The target is the crossover junction endodeoxyribonuclease RuvC from Bacillota.

Target sequence: MRILGIDPGYATTGFGILEAGRGSVQLLNYGTITTPTALTFPERLVVLYDDMVQLIETVKPDAVAVEELFWGHNVTTGIGVSHGRGVILLAICKSGAPLFEYTPNQVKQAVVGYGGADKHQVMEMTRRILKMEKVARPDDAADAIAIALCHARSSTSLLAQKGYR

Starting nanobody, numbered sequentially along its chain: QVQLVESGGGLVQAGGSLRLSCAASGYTYLINAIGWFRQAPGKEREGVAAMRWFGSGTLYADSVKGRFTISRDKGKNTVYLQMDSLKPEDTATYYCAALTVGSGGEYYYHWGQGTQVTVSS

Every structure here is a computer model, and every binding outcome is a prediction from those models, not a measurement.

## Mutant 1

We begin with Y29D+R52K+F54L. The binder's Tyr29 hydrogen-bonds to target Arg2 and lies against Leu28 and Val59, its Arg52 hydrogen-bonds to target Thr32, and its Phe54 rests on target Phe15, Leu55 and Thr58.

After these substitutions, predicted affinity is far lower, so the starting design remains the current lead. The new aspartate forms a salt bridge with target Arg2 but gives up the ring's packing, while the leucine keeps Phe54's partners. Lost aromatic surface may be the cost, though we cannot single out one substitution.

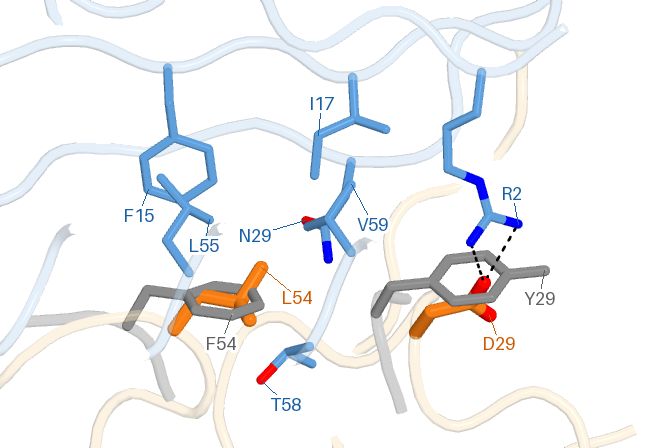
F54L and Y29D near target Arg2, Phe15, Leu55 and Val59, with old side chains gray, new ones orange and target residues blue. Dashes in these pictures mark polar contacts in a single prediction; the description keeps to bonds found in a majority of the models.

## Mutant 2

Next comes T28N+S103D+E106W. In the binder, Thr28 grazes target Thr58, Ser103 sits against target Gln26, and Glu106 lies near the like charge of target Glu133.

Given these changes, the binder will likely bind much worse. The tryptophan replaces the charge repulsion with packing, but the aspartate hardly reaches target Gln26, and binder Arg52 loses its bond to the Thr32 backbone. Relieving a repulsion is apparently not enough here.

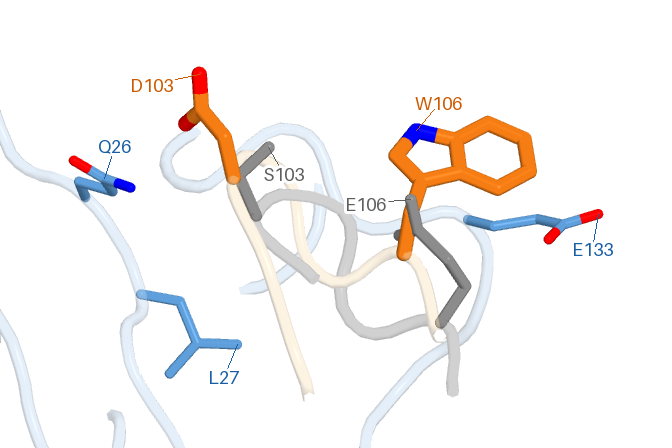
S103D and E106W beside target Gln26, Leu27 and Glu133.

## Mutant 3

L30N alters a CDR1 leucine that leans on target Leu28.

According to the prediction, it makes the binder far worse at holding the target. The asparagine only brushes Leu28, and the binder's neighboring Tyr29 loses that contact too. A polar amide is probably a poor partner for this hydrophobic spot.

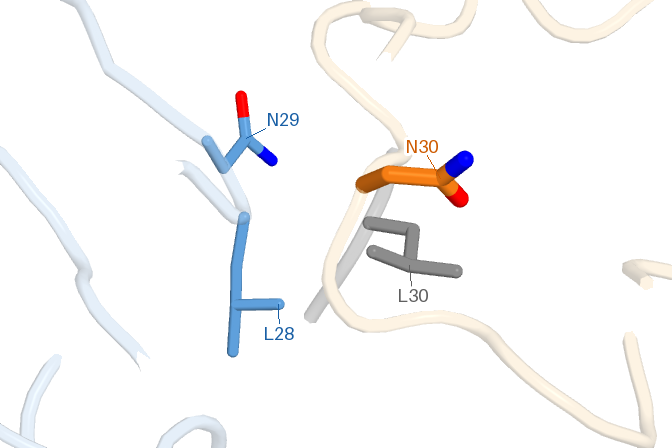
L30N with target Leu28 and Asn29.

## Mutant 4

Now we take R52K alone. This CDR2 arginine hydrogen-bonds to both the side chain and backbone of target Thr32.

The predicted outcome against the current lead is a gain, and this mutant becomes our new lead. Lysine makes the same bonds, so the contacts do not explain the improvement. It does suggest that the first mutant's trouble involved its other substitutions.

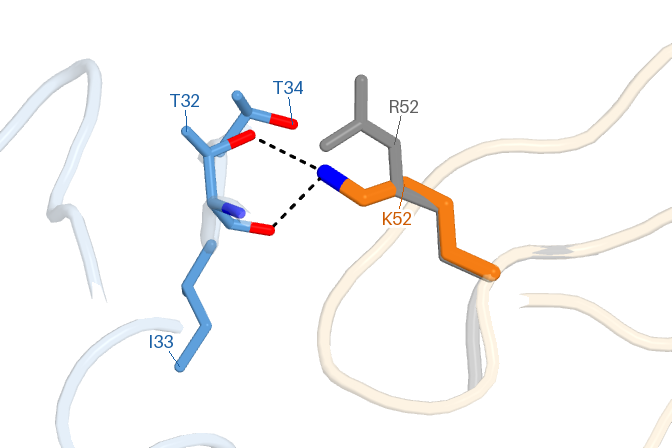
R52K beside target Thr32, Ile33 and Thr34.

## Mutant 5

S56N changes a CDR2 serine that, in the current lead, just skims target Thr34, Pro36, Val47 and Asp51.

The modeled verdict is no gain and no loss, so we keep serine. Asparagine hydrogen-bonds to target Asp51 and the Thr34 backbone, while binder Gly105 loses its bond to target Tyr30. New bonds at the rim may earn little, since water can serve those groups too.

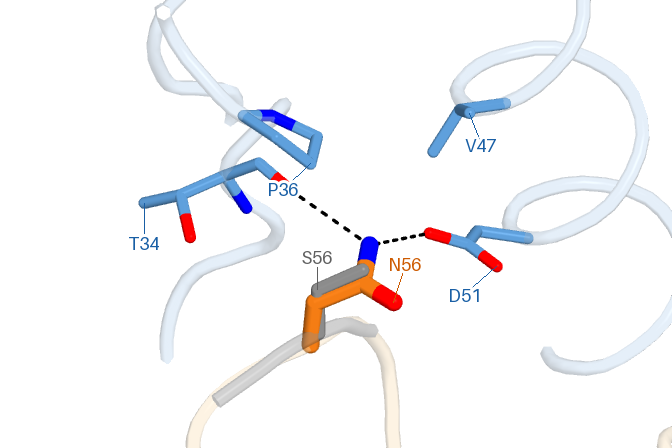
S56N among target Thr34, Pro36, Val47 and Asp51.

## Mutant 6

L30F+N32L+F54Q changes the binder's leucine on target Leu28, its phenylalanine on target Phe15 and Leu55, and its Asn32, which hydrogen-bonds to target Asn29 and the Tyr30 backbone.

For this mutant, computed binding strength shrinks drastically, and the model cannot place the binder reliably. Making a polar contact greasy and a greasy contact polar could each do harm.

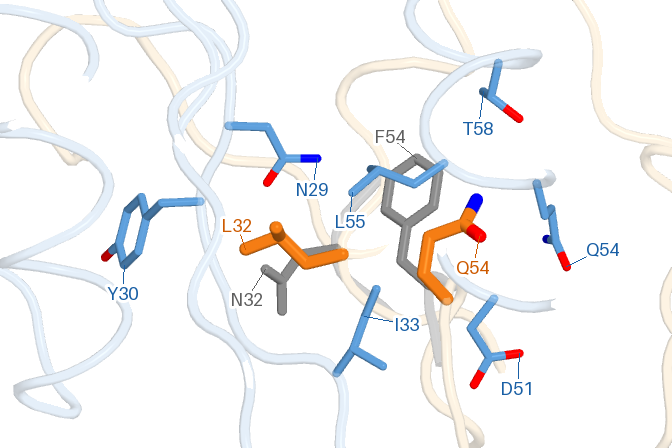
F54Q and N32L laid onto the earlier design's pose, near target Asn29, Tyr30, Leu55 and Thr58.

## Mutant 7

Consider I31Y+G55R+G104W. The binder's Ile31 and Gly104 use their backbones to bond to target Asn29 and Glu133, respectively. Its Gly55 lightly contacts target Ile33 and Asp51.

Afterward, predicted affinity is much lower, with no dependable binding arrangement. Every replacement is bulkier, so crowding is plausible, but we cannot say where.

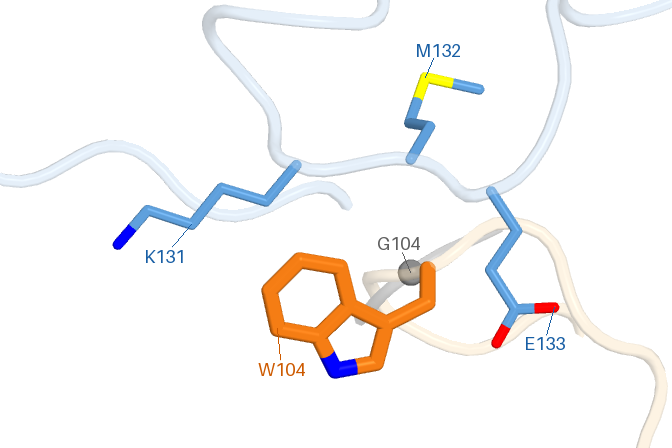
G104W laid onto the earlier design's pose, beside target Lys131, Met132 and Glu133.

## Mutant 8

F54Y adds a hydroxyl to the binder ring that rests on target Phe15, Leu55 and Thr58.

With it, the binder will likely bind far worse. Tyrosine keeps those neighbors and also reaches target Ile17 and Val59, yet binder Tyr29 loses its bond to target Arg2, and binder Lys52 its bond to the Thr32 side chain. The hydroxyl probably fits badly in this nonpolar patch and shifts the surrounding contacts.

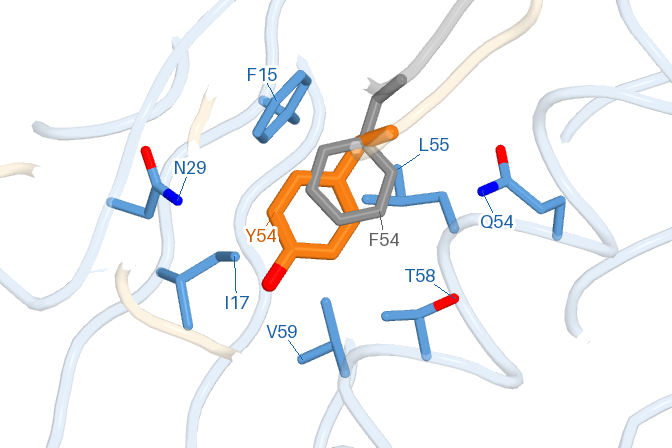
F54Y with target Phe15, Ile17, Leu55, Thr58 and Val59.

## Mutant 9

S56Y returns to the binder serine lying loosely by target Thr34, Pro36, Val47 and Asp51.

The prediction makes this binder no better or worse at holding the target, and serine stays. Tyrosine settles against target Pro36 and Val47, and its backbone bonds to Thr34. Since asparagine is also neutral, this position seems to be a tolerant edge.

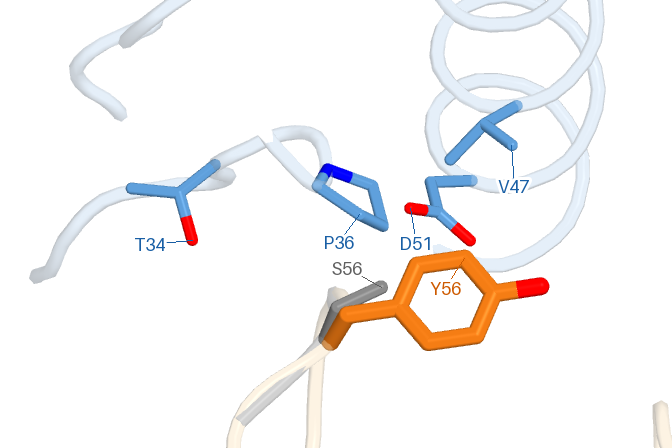
S56Y among target Thr34, Pro36, Val47 and Asp51.

## Mutant 10

L30W puts a large aromatic in place of the binder leucine that meets target Leu28.

Against the current lead, the computed outcome is a loss. Tryptophan still contacts Leu28, but binder Asn32 loses its hydrogen bond to target Asn29. Taken with the steeper fall for L30N, this suggests the site prefers a hydrophobic group of moderate size.

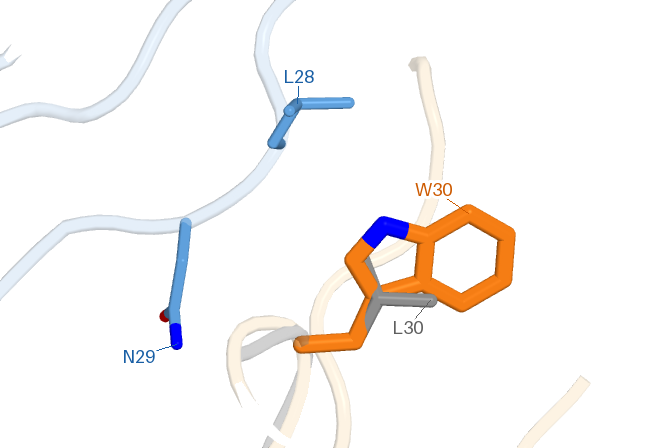
L30W with target Leu28 and Asn29.

## Mutant 11

In T28H+L30Y+V101Q, the binder's original threonine grazes target Thr58, its leucine meets target Leu28, and its valine lies against target Asn29 and Tyr30.

This one we drop, as it is predicted to bind far worse. No trustworthy complex emerges. Larger, more polar groups may disrupt the fit along the target's strand, though their separate effects are unknown.

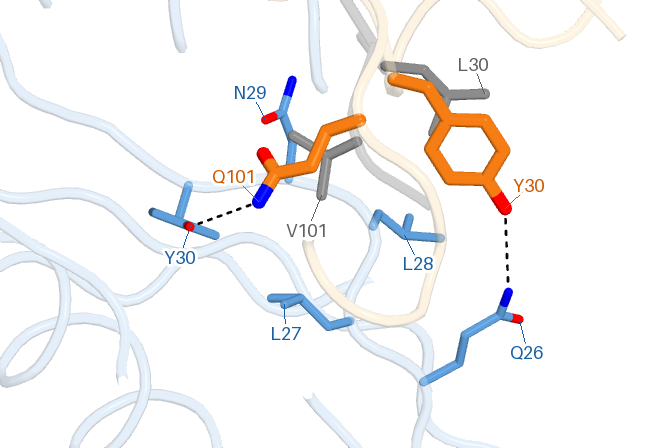
V101Q and L30Y along target Gln26 through Tyr30.

## Mutant 12

Y29F+N32R+G55N removes the binder hydroxyl near target Arg2, replaces the amide bonded to target Asn29 and Tyr30, and adds a side chain near target Ile33 and Asp51.

Predicted binding strength falls steeply, and the binder's placement becomes uncertain. Lost hydrogen bonds and added bulk are both possible causes.

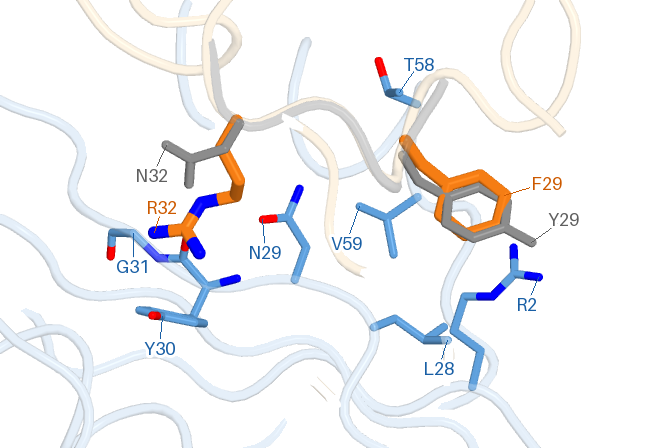
Y29F and N32R laid onto the earlier design's pose, near target Arg2, Leu28, Asn29 and Tyr30.

## Mutant 13

Next is Y29N+G104S+Y107F. The binder's Tyr29 engages target Arg2, Leu28 and Val59, its Gly104 pairs backbones with target Glu133, and its Tyr107 brushes target Tyr30.

After these substitutions, modeled affinity is lower. Serine preserves the backbone pairing and phenylalanine lies against target Tyr30, but the new asparagine retains only the backbone bond to target Asn29. The missing ring is a reasonable suspect, although this mutant does not isolate it.

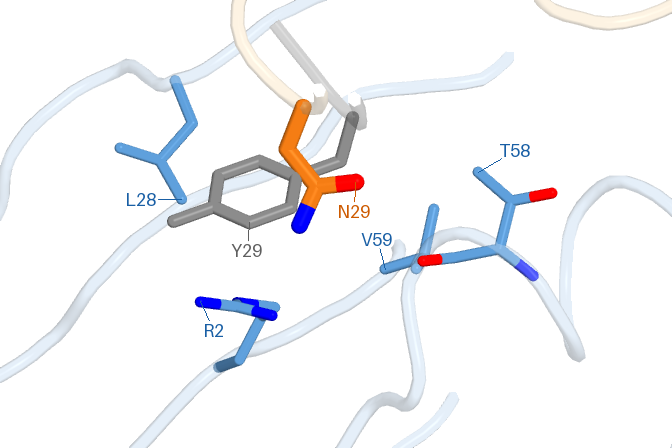
Y29N near target Arg2, Leu28, Thr58 and Val59.

## Mutant 14

G55M gives a side chain to the CDR2 glycine that skims target Ile33 and Asp51.

Given methionine here, the binder is expected to bind much worse. It contacts target Phe15, Ile33 and Asp51, but binder Lys52 loses its hold on target Thr32. The added bulk likely displaces the loop, which would also fit the losses in mutants carrying G55R or G55N.

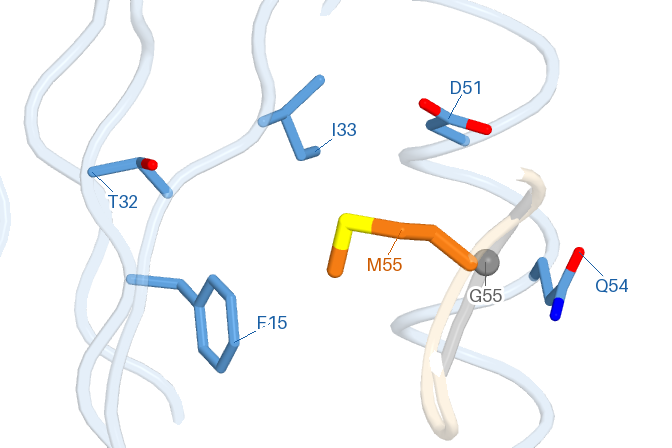
G55M with the old binder laid onto the new pose, near target Phe15, Thr32, Ile33 and Asp51.

## Mutant 15

S103G+G105N+Y107R lies entirely in CDR3. The binder's Ser103 touches target Gln26, its Gly105 backbone bonds to target Tyr30, and its Tyr107 grazes that same residue.

According to the prediction, this binder is better at holding the target, and it becomes the current lead. Asn105 hydrogen-bonds to target Tyr30 and the Lys134 backbone, and nestles against Tyr30 and Met132. Binder Gly103 makes only light contact, and Arg107 has no lasting partner. The asparagine's bridge from strand to loop is an attractive explanation, but the credit belongs to the set.

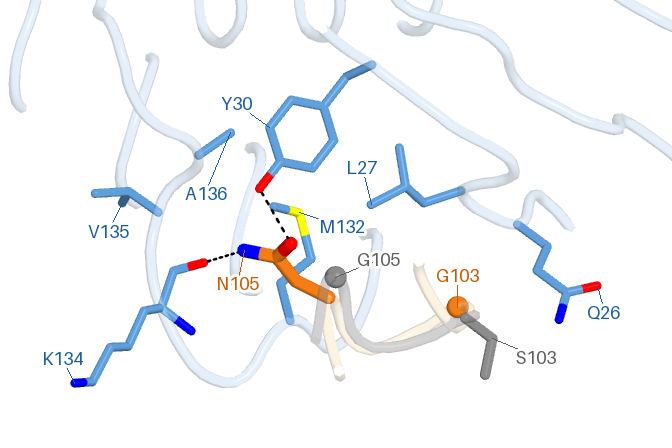
G105N and S103G near target Gln26, Tyr30, Met132 and Lys134.

## Mutant 16

G103A+G104D+N105I revisits that loop. The binder's Gly103 sits loosely near target Leu27 and Met132, its Gly104 pairs with the target Glu133 backbone, and its Asn105 links target Tyr30 and Lys134.

Compared with the current lead, the predicted outcome is a loss. The alanine makes only glancing contact, the aspartate loses the backbone pairing, and the isoleucine finds no stable partner. Losing these hydrogen bonds probably loosens CDR3.

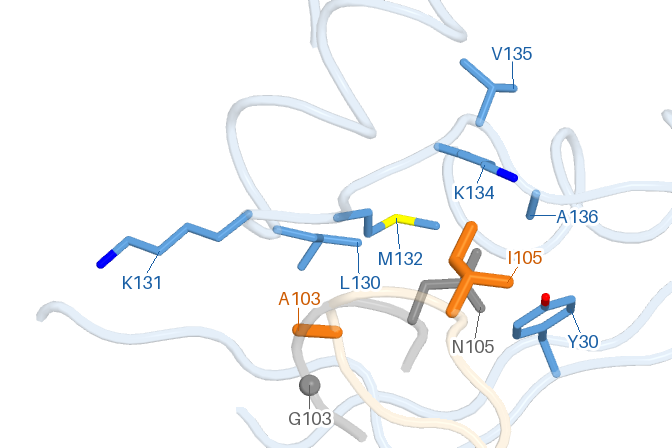
N105I and G103A near target Tyr30, Met132 and Lys134.

## Mutant 17

N32W replaces just the CDR1 asparagine that bonds to target Asn29 and the Tyr30 backbone.

We drop it, since predicted binding is far weaker and the model finds no convincing placement. A bulky indole presumably cannot reproduce the small amide's fit and hydrogen bonding against this strand.

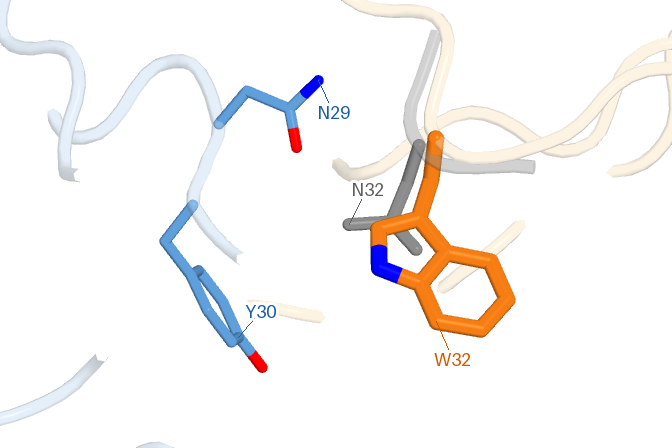
N32W beside target Asn29 and Tyr30.

## Mutant 18

N32L+W53Y+E106H changes that same binder asparagine, along with Trp53, which brushes target Gln54 and Thr58, and Glu106, which lightly touches target Glu133.

Computed binding strength shrinks sharply, again without a reliable complex. Leucine is close to asparagine in size but has no polar side-chain group. Lost bonding is a likely contributor, as every mutant replacing binder Asn32 fares badly.

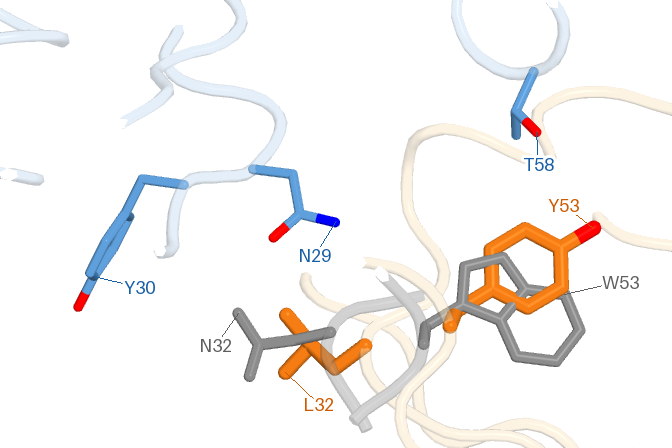
N32L and W53Y near target Asn29, Tyr30 and Thr58.

## What this target wants

The best design is mutant 15, which carries R52K+S103G+G105N+Y107R and is predicted to bind better than the start, with a confidently modeled interface.

Final sequence: QVQLVESGGGLVQAGGSLRLSCAASGYTYLINAIGWFRQAPGKEREGVAAMKWFGSGTLYADSVKGRFTISRDKGKNTVYLQMDSLKPEDTATYYCAALTVGGGNERYYHWGQGTQVTVSS

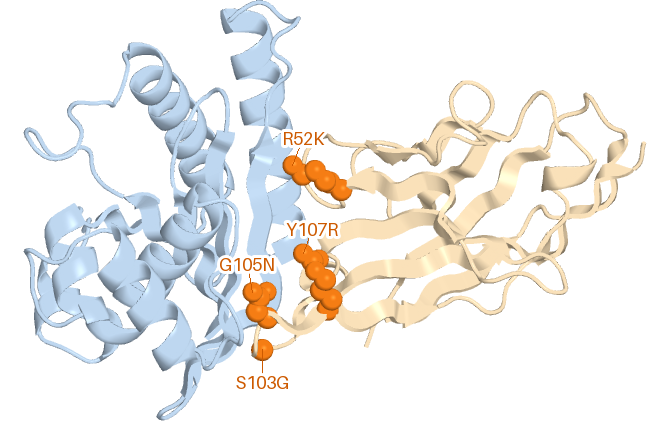
The whole final complex, with the target pale blue, the binder pale orange and side chains that differ from the start as orange spheres.

The predictions favor a binder that hydrogen-bonds along the target's strand from Asn29 to Thr32. That means a small amide at binder position 32, backbone bonds from CDR1, and lysine over arginine at 52.

Beside those bonds, they favor closely fitted packing: binder Tyr29 across target Arg2, Leu28 and Val59, a medium hydrophobe at 30 on target Leu28, and phenylalanine at 54 on target Phe15, Leu55 and Thr58. In CDR3, the favored arrangement has Val101 on target Tyr30, Gly104 paired with target Glu133, and Asn105 reaching the target's Tyr30 and Lys134, accompanied by Gly103 and Arg107.

Binder position 56 tolerates change without predicted benefit. The models argue against replacing Asn32, adding bulk at 55, putting a hydroxyl on the ring at 54, or making 30 polar or oversized. Above all, they disfavor new contacts that come at the expense of the existing hydrogen bonds along the target's strand.